# Minibinder variants against a Streptomyces DSBA oxidoreductase

Target sequence: MNDAAASGPSIPVSPVRPVLDVWCDLQCPDCATALTDVRALRERFEDRLEIRLRHFPLAKHKHAYAAAQAAEEAAEQGQGWAYVEAVLARTDELGKRGEQALVDIAAELGLDAEEVDTALVDGRHLLVVDADQAEGKAIRVTGTPTYEIGGERLDGGKSQDGLRARIEEIVERLLAEQDAAAG

Starting minibinder: MKRKFLKLKKGEPLTVEQVIKELNKISSPEELEEFLEELKEYAGEENIKVQSGGDVAVIRLDLPEEGAAVVIRLRIKGGYLHVSYFTQEI

In silico complex, binder last:
């Protein structure tokens, strides 16, 4: 596990739509519940809400770092979320078979599975995964899934009554603020 | 090359503290780009690695004399370019 990231500058740029970060360990079966929320939020807000996977591989999960790197490669190939969904449906298999499961899942989705295997060897995505983990520590992510939106961290992992409704409230507030500023 | 940010004496090694100090003064994307170019010139391109994924870019700067690397994360979110950093042993 990396040390927690320290904050540097925040430099103003052009406004962008609200972003929901979903902090996941891809060997964590509890992160599959985040996908249910992601689908519902996408259906409700469509392109008005950006939903991003943030990597938080836990030290106890031997293959989580590899899974995160494979998911980044799948995203480069245009199927990031489909890959994440497939991996999270098969976390027992990932635990038993390791990187071969990651490569096989890529092939089943029609991805370039040899390039996924190469990406796991050459480490082309490792810095992104490391930097996400350090950032997750800085915002005090301690378990997965964890949601972050509008500066508010929302702990998942067990069903919490009203968690999705809380996220929806924050999204609606952020969208209203943007509409008023655009005015 | 001009050294707008790294005002080190001749022969003085680049340190984690100096990188962080100057990084925290950056106030525009143009200044950030100039700073990164100074880092490449001073540290050598063999000591800088850049990777990106979607809305994130990550720069690793190796500082071999300290046995450390500074990892800088850049992300555009909520109308800001966010900069954060951490260190790793090398």
């Amino acid at each position: 596990m990396n040390d927690a990231a320290a904050s540097g500058p925040s430099i103003p740029v052009s406004p962008v739509r609200p972003v929901l970060d979903v902090w996941c360990d891809l060997q964590c079966p509890d992160c599959a519940t985040a996908l249910t929320d992601v689908r519902a939020l996408r259906e409700r807000f469509e392109d008005r809400l950006e939903i991003r996977l943030r990597h938080f591989p836990l030290a106890k999960h031997k293959h989580a770092y590899a899974a995160a790197q494979a998911a980044e490669e799948a995203a480069e190939q245009g199927q990031g979320w489909a890959y994440v969904e497939a991996v999270l449906a098969r976390t027992d298999e990932l635990g038993k078979r390791g990187e071969q499961a990651l490569v096989d899942i890529a092939a089943e989705l029609g991805l370039d599975a040899e390039e996924v295997d190469t990406a796991l060897v050459d480490g082309r995505h490792l810095l992104v995964v490391d930097a996400d983990q350090a950032e997750g520590k800085a915002i005090r992510v301690t378990g997965t899934p964890t949601y972050e939106i509008g500066g508010e961290r929302l702990d998942g992992g067990k069903s919490q009554d009203g968690l999705r409704a809380r996220i929806e409230e924050i999204v609606e507030r952020l969208l209203a603020e943007q509409d008023a500023a655009a005015g | 090359m001009k050294r707008k940010f790294l005002k080190l004496k001749k022969g003085e090694p680049l340190t984690v503290e100096q990188v962080i100090k100057e990084l925290n003064k950056i106030s525009s994307p143009e200044e950030l780009e100039e700073f990164l170019e100074e880092l490449k010139e001073y540290a050598g391109e063999e000591n800088i690695k850049v990777q990106s994924g979607g809305d994130v870019a990550v720069i690793r700067l190796d500082l071999p004399e300290e046995g450390a690397a500074v990892v800088i994360r850049l992300r555009i979110k909520g109308g800001y370019l966010h900069v954060s950093y951490f260190t790793q042993e090398i």

All structures and effects described here come from computation, not from experiment.

## Strand 1, strand 4 and the loops

The first mutant, p.Gly53Lys, is predicted to impair binding severely. Binder Gly53, in strand 1, only grazes target Glu72 and Val128, and with lysine there the complex cannot be modelled reliably. The site may lack room for a long side chain. The starting design remains the running best.

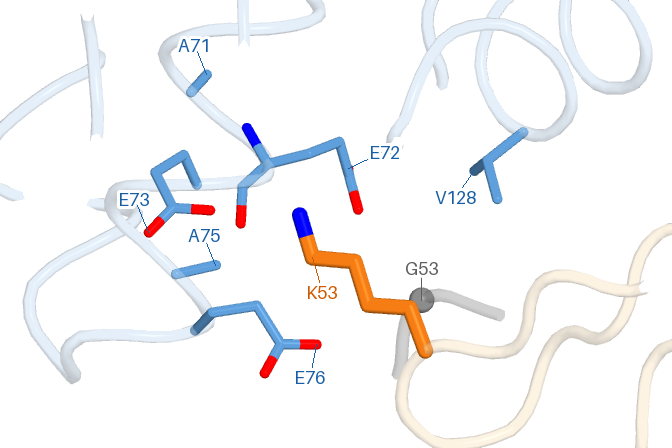
The swap p.Gly53Lys is overlaid on the earlier pose, with the old residue in gray, the new side chain in orange and target residues, including Glu72 and Val128, in blue. These views use one predicted model apiece and draw its polar contacts as dashes; the text follows the consensus of the predictions, so the two can differ.

The double mutant p.Ile26Arg/p.Ser84Tyr is predicted to impair binding greatly and is dropped. Binder Ile26 sits in a loop near target Pro9 and Ile11, while Ser84 in strand 4 hydrogen-bonds to target Glu135. The mutant has no dependable docked structure. Either a charge beside nonpolar residues or a bulky ring replacing a small hydrogen-bond donor could be responsible.

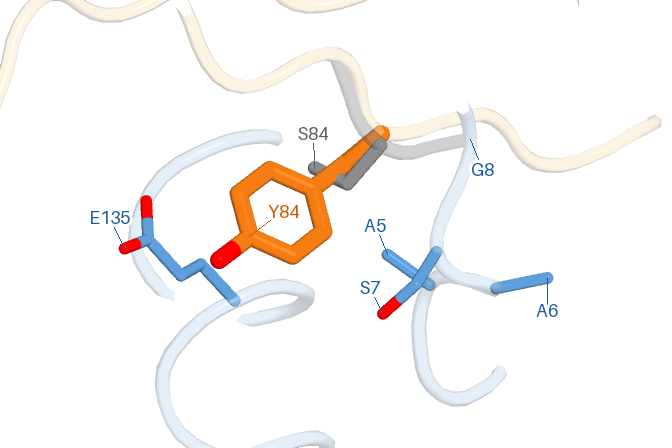
The swap p.Ser84Tyr is shown with target Ala5 to Gly8 and Glu135.

With p.His82Tyr, predicted binding is sharply impaired, and the swap is not kept. Binder His82, in strand 4, hydrogen-bonds to target Ser10. Tyrosine is longer and places its polar group differently, so it may be unable to reproduce that bond, although the mutant's placement is too uncertain to tell.

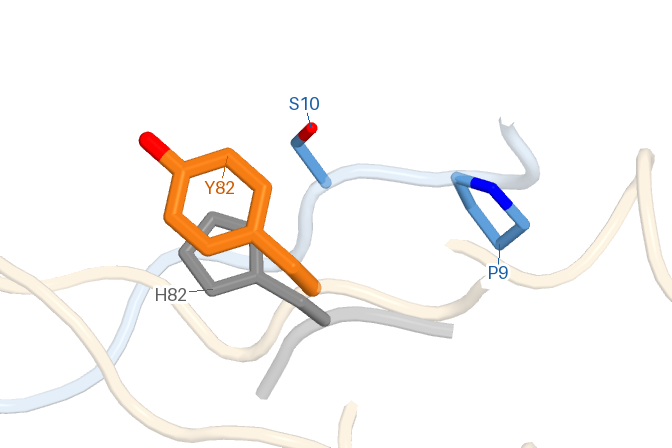
The swap p.His82Tyr is shown beside target Pro9 and Ser10.

The pair p.Ile26Phe/p.Gly78Glu is predicted to improve binding greatly and becomes the running best. Binder Phe26 brushes target Pro9 and Ile11, as isoleucine does. In another binder loop, Gly78 lies near target Val16, and glutamate extends that light contact to target Val19 and Gly150. These marginal contacts do not explain so large a gain, and neither swap can be credited alone.

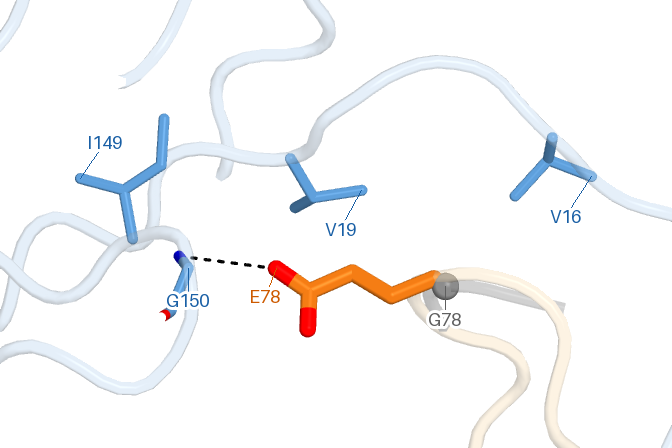
The swap p.Gly78Glu is shown with target Val16, Val19, Ile149 and Gly150.

## Backbone pairing with the target's N-terminal segment

Together, p.Gly79Met/p.Tyr85Leu are predicted to impair binding heavily, and both are discarded. Binder Gly79 and Tyr85 form backbone hydrogen bonds with target Val13 and Ala6, respectively, at opposite ends of a strand pairing. The tyrosine also rests against target Ala6 and Gly8. No reliable complex emerges, perhaps because the loop needs glycine's flexibility or because leucine cannot replace the ring's packing.

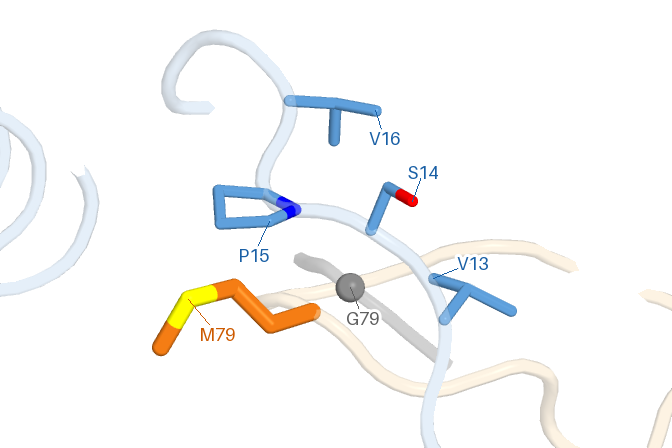
The swap p.Gly79Met is shown with target Val13 to Val16.

The single swap p.Tyr85Pro is predicted to impair binding severely, so tyrosine stays. The mutant cannot be placed with confidence. Proline lacks an amide hydrogen and fits poorly in a β-strand, so it probably disrupts the backbone pairing with target Ala6, besides removing the aromatic ring.

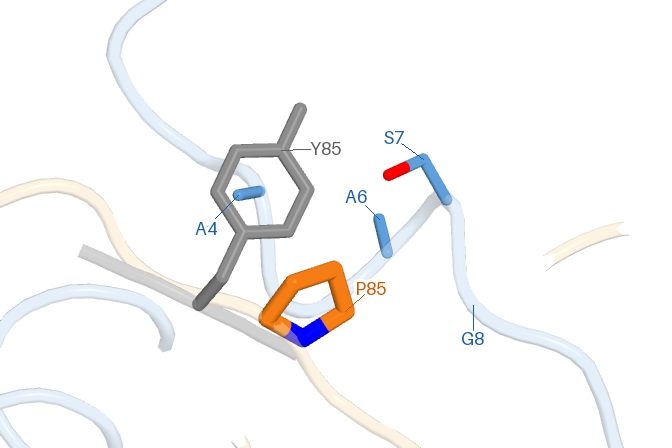
The swap p.Tyr85Pro is shown with target Ala4, Ala6, Ser7 and Gly8.

## The sheet face and its surroundings

For p.Arg73His, the prediction is greatly impaired binding, and the running best stands. Binder Arg73, in strand 3, forms salt bridges with target Asp132 and Glu135 and lies against Ala131, but also approaches the target's positively charged Arg54. The histidine mutant gives no trustworthy pose, so the contacts cannot show whether losing arginine or introducing the ring is at fault.

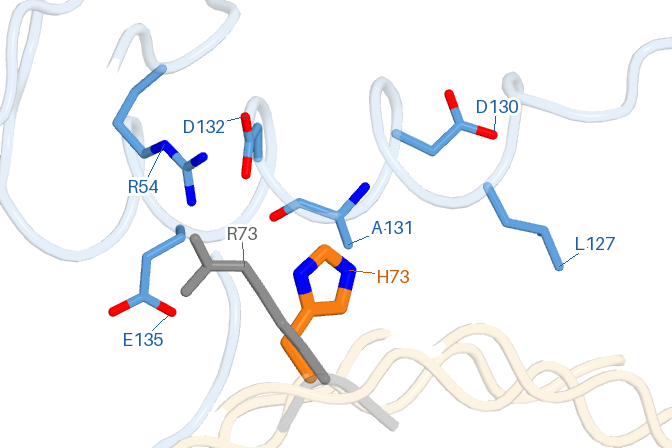
The swap p.Arg73His is overlaid on the earlier pose near target Arg54, Ala131, Asp132 and Glu135.

The triple mutant p.Leu32Phe/p.Arg60Met/p.Leu81Arg is predicted to impair binding strongly and is set aside. In the binder, Leu32 of helix 2 makes no consistent target contact, Arg60 leans on target Leu127, and Leu81 meets target Ile11 through both backbone pairing and packing. A charge beside that isoleucine is a plausible liability, but the mutant's binding mode is unresolved and the three effects cannot be separated.

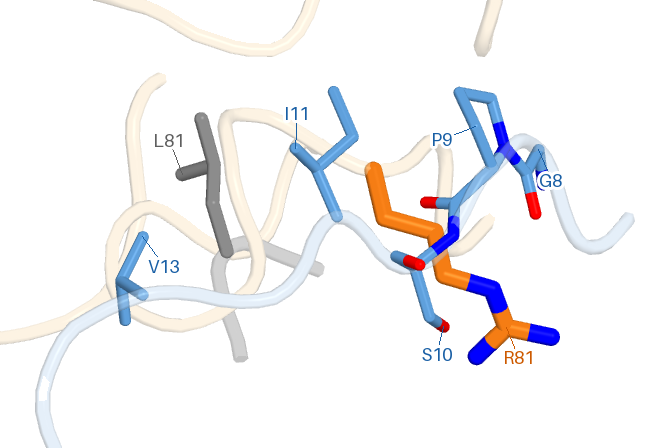
The swap p.Leu81Arg is overlaid on the earlier pose beside target Gly8 to Ile11 and Val13.

Combining p.Phe26Ile/p.Val56Glu/p.Ile76Val is predicted to improve binding, and all three swaps carry forward. Binder Val56, in strand 2, only skims target Arg54 and Asp132, whereas glutamate forms salt bridges with target Arg52 and Arg54. Binder position 76 trades a faint contact with target Val13 for packing against Val16, and the binder's restored Ile26 remains peripheral.

Elsewhere, binder Val71 gains contact with target Leu127, and binder Gln51 gains target Val128 while losing contacts with Gly123 to His125. Binder Arg75 also comes close to the like-charged target Arg52. Charge pairing at position 56 is an appealing explanation for the gain, though this mutant does not isolate it.

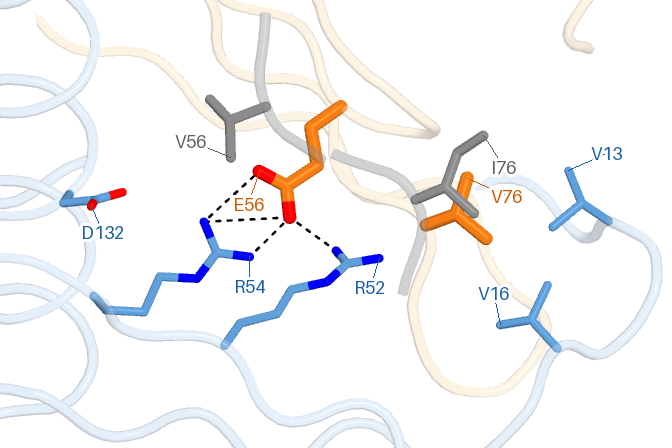
The swaps p.Val56Glu/p.Ile76Val are shown with target Val13, Val16, Arg52, Arg54 and Asp132.

The mutant p.Ser27Lys is predicted to leave binding essentially unchanged and is not adopted. Serine and lysine at this binder loop position both make only glancing contact with target Ile11, which suggests that the added charge stays in solvent.

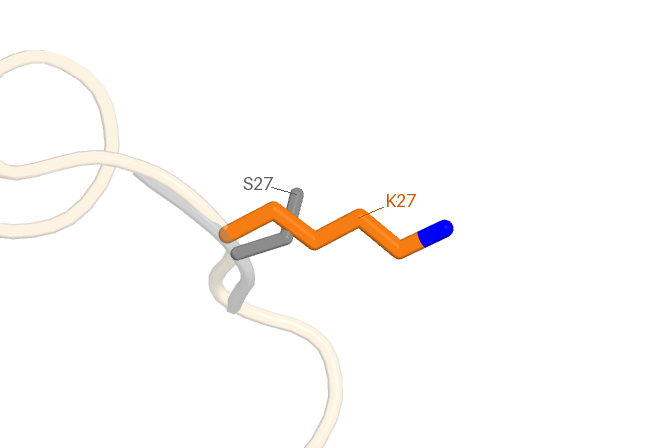
The swap p.Ser27Lys is shown with no target residue near enough to be drawn.

With p.Gln51Lys/p.Glu56Arg/p.Thr87Ile, binding is predicted to be severely impaired, and none of the swaps is retained. In the running best, binder Gln51 hydrogen-bonds to target His125 and touches Val128, while binder Thr87 has no stable partner on the target. Replacing binder Glu56 with arginine would turn its attraction to target Arg52 and Arg54 into repulsion. That may be why no convincing complex forms in the model, although the other swaps could contribute.

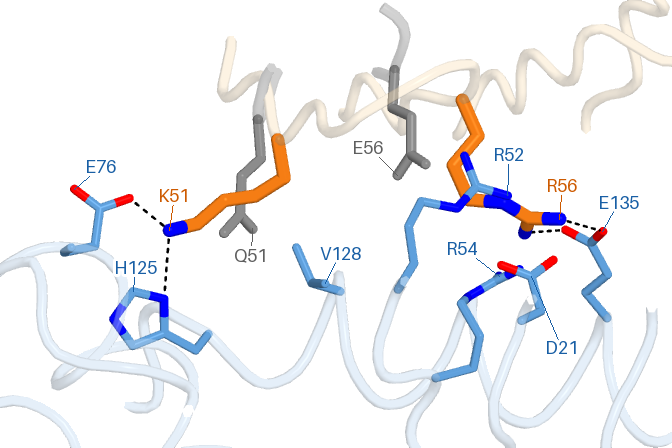
The swaps p.Gln51Lys/p.Glu56Arg are shown with target residues including Arg52, Arg54, His125 and Val128.

## Strands 3 and 4 and nearby loops

The pair p.His82Tyr/p.Ser84His is predicted to impair binding greatly and is rejected. Binder Tyr82 lies against target Ser10 without the hydrogen bond that histidine makes. Binder Ser84 has only light contacts in this model of the running best, whereas His84 packs against target Ser7 and Glu135. Binder Lys49, Glu78 and Tyr80 lose their packing with target Leu127, Gly150 and Ile11, respectively. Since p.His82Tyr alone is also strongly unfavorable, it may account for much of the loss.

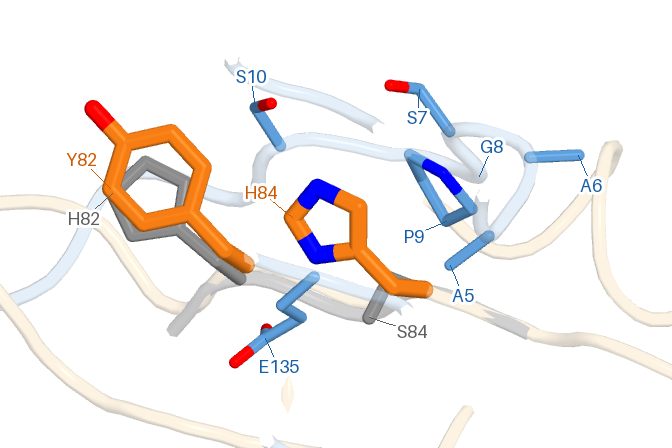
The swaps p.His82Tyr/p.Ser84His are shown with target Ala5 to Ser10 and Glu135.

The swap p.Arg73Val is predicted to improve binding and enters the running best. Valine keeps the packing against target Glu135, gives up both salt bridges and removes a positive charge near target Arg54. Binder Arg75 now pairs with target Asp132 instead of Asp21 and no longer crowds target Arg52, while binder Glu78 loses its packing with target Gly150.

The salt bridges of binder Arg73 thus appear dispensable. Histidine also removes the arginine yet fares poorly, so relief of repulsion is unlikely to be the whole reason. Valine's compact shape and preference for β-strands may matter too.

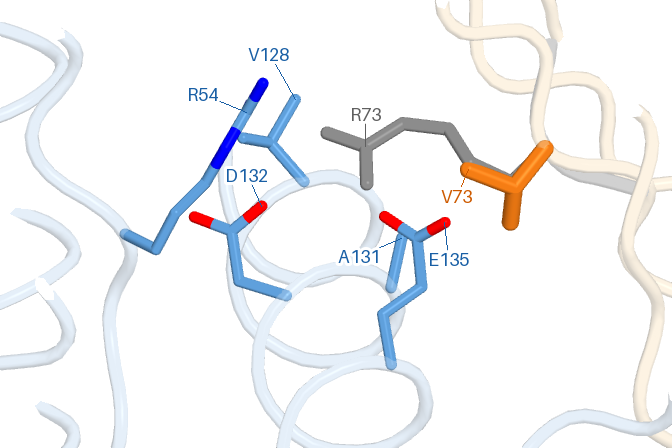
The swap p.Arg73Val is shown with target Arg54, Val128, Ala131, Asp132 and Glu135.

For p.Asn24Glu/p.Phe86Trp, predicted binding is heavily impaired, and the running best is unchanged. Binder position 24, in helix 1, grazes target Ser7 to Pro9 with either side chain. Binder Phe86 nestles among target Asn2, Ala5, Asp130, Ala131 and Ala134, and tryptophan keeps all but Asn2. Binder Gln88 loses its hydrogen bonds to target Asn2 and Asp130, although the backbone of binder Val76 gains one to target Arg52. The larger ring may displace the target's N-terminus, but an effect of the new glutamate cannot be excluded.

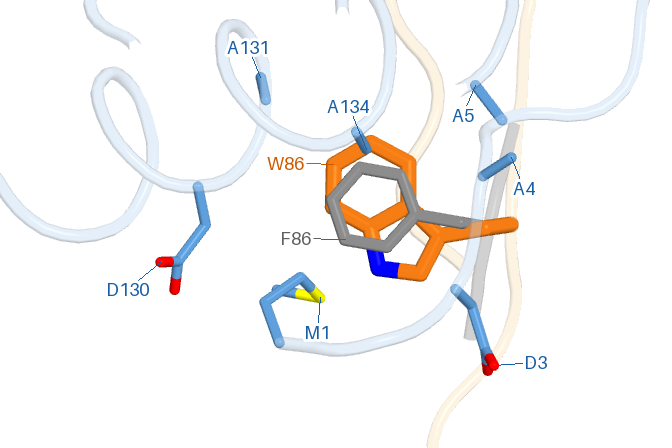
The swap p.Phe86Trp is shown with target residues including Ala5, Asp130, Ala131 and Ala134.

The mutant p.Val83Leu is predicted to impair binding and is not carried forward. Both residues, in binder strand 4, make backbone hydrogen bonds with target Gly8 and Pro9 and sit against the proline. The contacts do not explain the difference, though leucine's lower strand propensity might.

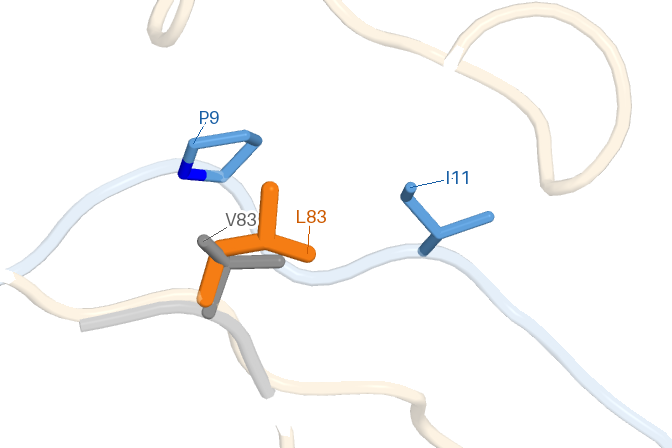
The swap p.Val83Leu is shown beside target Pro9 and Ile11.

The combination p.Ser27Asp/p.Asp55Ala/p.Phe86Leu is predicted to impair binding and is dropped. Binder position 27 stays marginal, Ala55 loses the aspartate's salt bridge with target Arg52, and Leu86 retains only target Ala134 among the phenylalanine's partners. Target Arg54 loses its salt bridge with binder Glu56 and its packing with binder Arg75, and binder Gln88 no longer bonds to target Asn2. New contacts from binder Val76 to target Arg52 and binder Glu78 to target Gly150 apparently do not compensate. The swaps at 55 and 86 are both plausible causes.

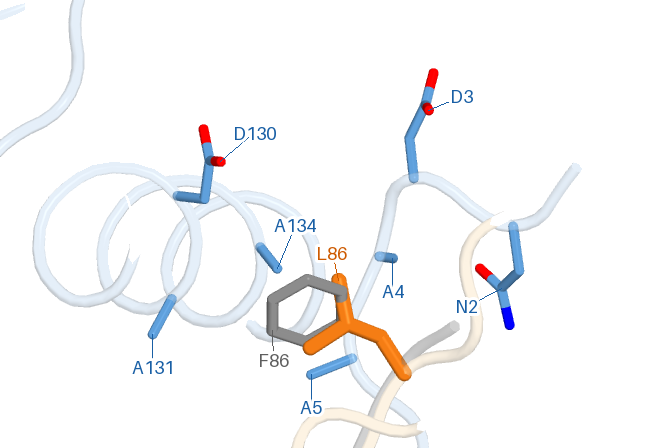
The swap p.Phe86Leu is shown with target Asn2 to Ala5, Asp130, Ala131 and Ala134.

## The whole interface

The overall best design carries p.Val56Glu/p.Arg73Val/p.Ile76Val/p.Gly78Glu. Together these swaps are predicted to improve binding greatly over the start, and the interface is modelled with confidence.

Final sequence: MKRKFLKLKKGEPLTVEQVIKELNKISSPEELEEFLEELKEYAGEENIKVQSGGDEAVIRLDLPEEGAAVVIVLRVKEGYLHVSYFTQEI

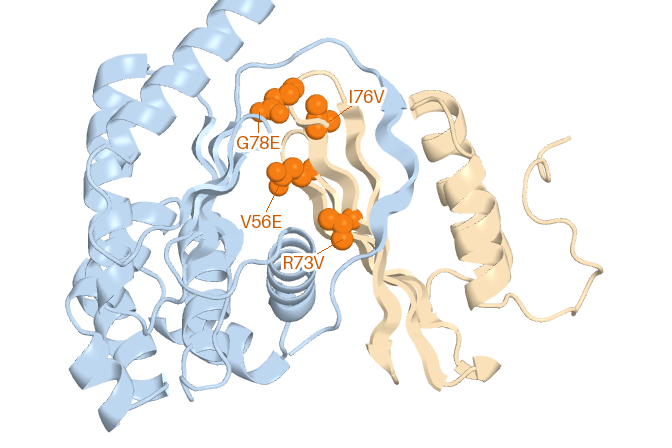
The final complex is shown with the target in pale blue, the binder in pale orange and the side chains that differ from the start as orange spheres.

The predictions favor a binder whose residues 79 to 85 pair, backbone to backbone, with target Ala6 to Val13. Along this binder edge they favor flexible Gly79, nonpolar Leu81, hydrogen-bonding His82, β-branched Val83, small polar Ser84 and aromatic Tyr85, with single-swap evidence for positions 82, 83 and 85. Just beyond it, binder Phe86 and Gln88 bridge the target's N-terminus and the helix bearing Asp130.

Across the binder's sheet, the favored pattern is acidic residues at 55 and 56 facing target Arg52 and Arg54, compact valines at 73 and 76, and glutamate at 78 near target Gly150. Basic binder residues meet the target's acids, with Arg75 reaching Asp132 and Glu135, and Lys77 reaching Asp21 and Glu148. Binder Lys49, Gln51, Val58, Arg60 and Val71 surround target Leu127.

The predictions argue against binder lysine at 53, histidine at 73, tyrosine at 82, leucine at 83 and proline at 85. On the weaker evidence of combined swaps, they also discourage positive charge at 56 or 81, bulk at 79 or 84, and either tryptophan or leucine in place of Phe86.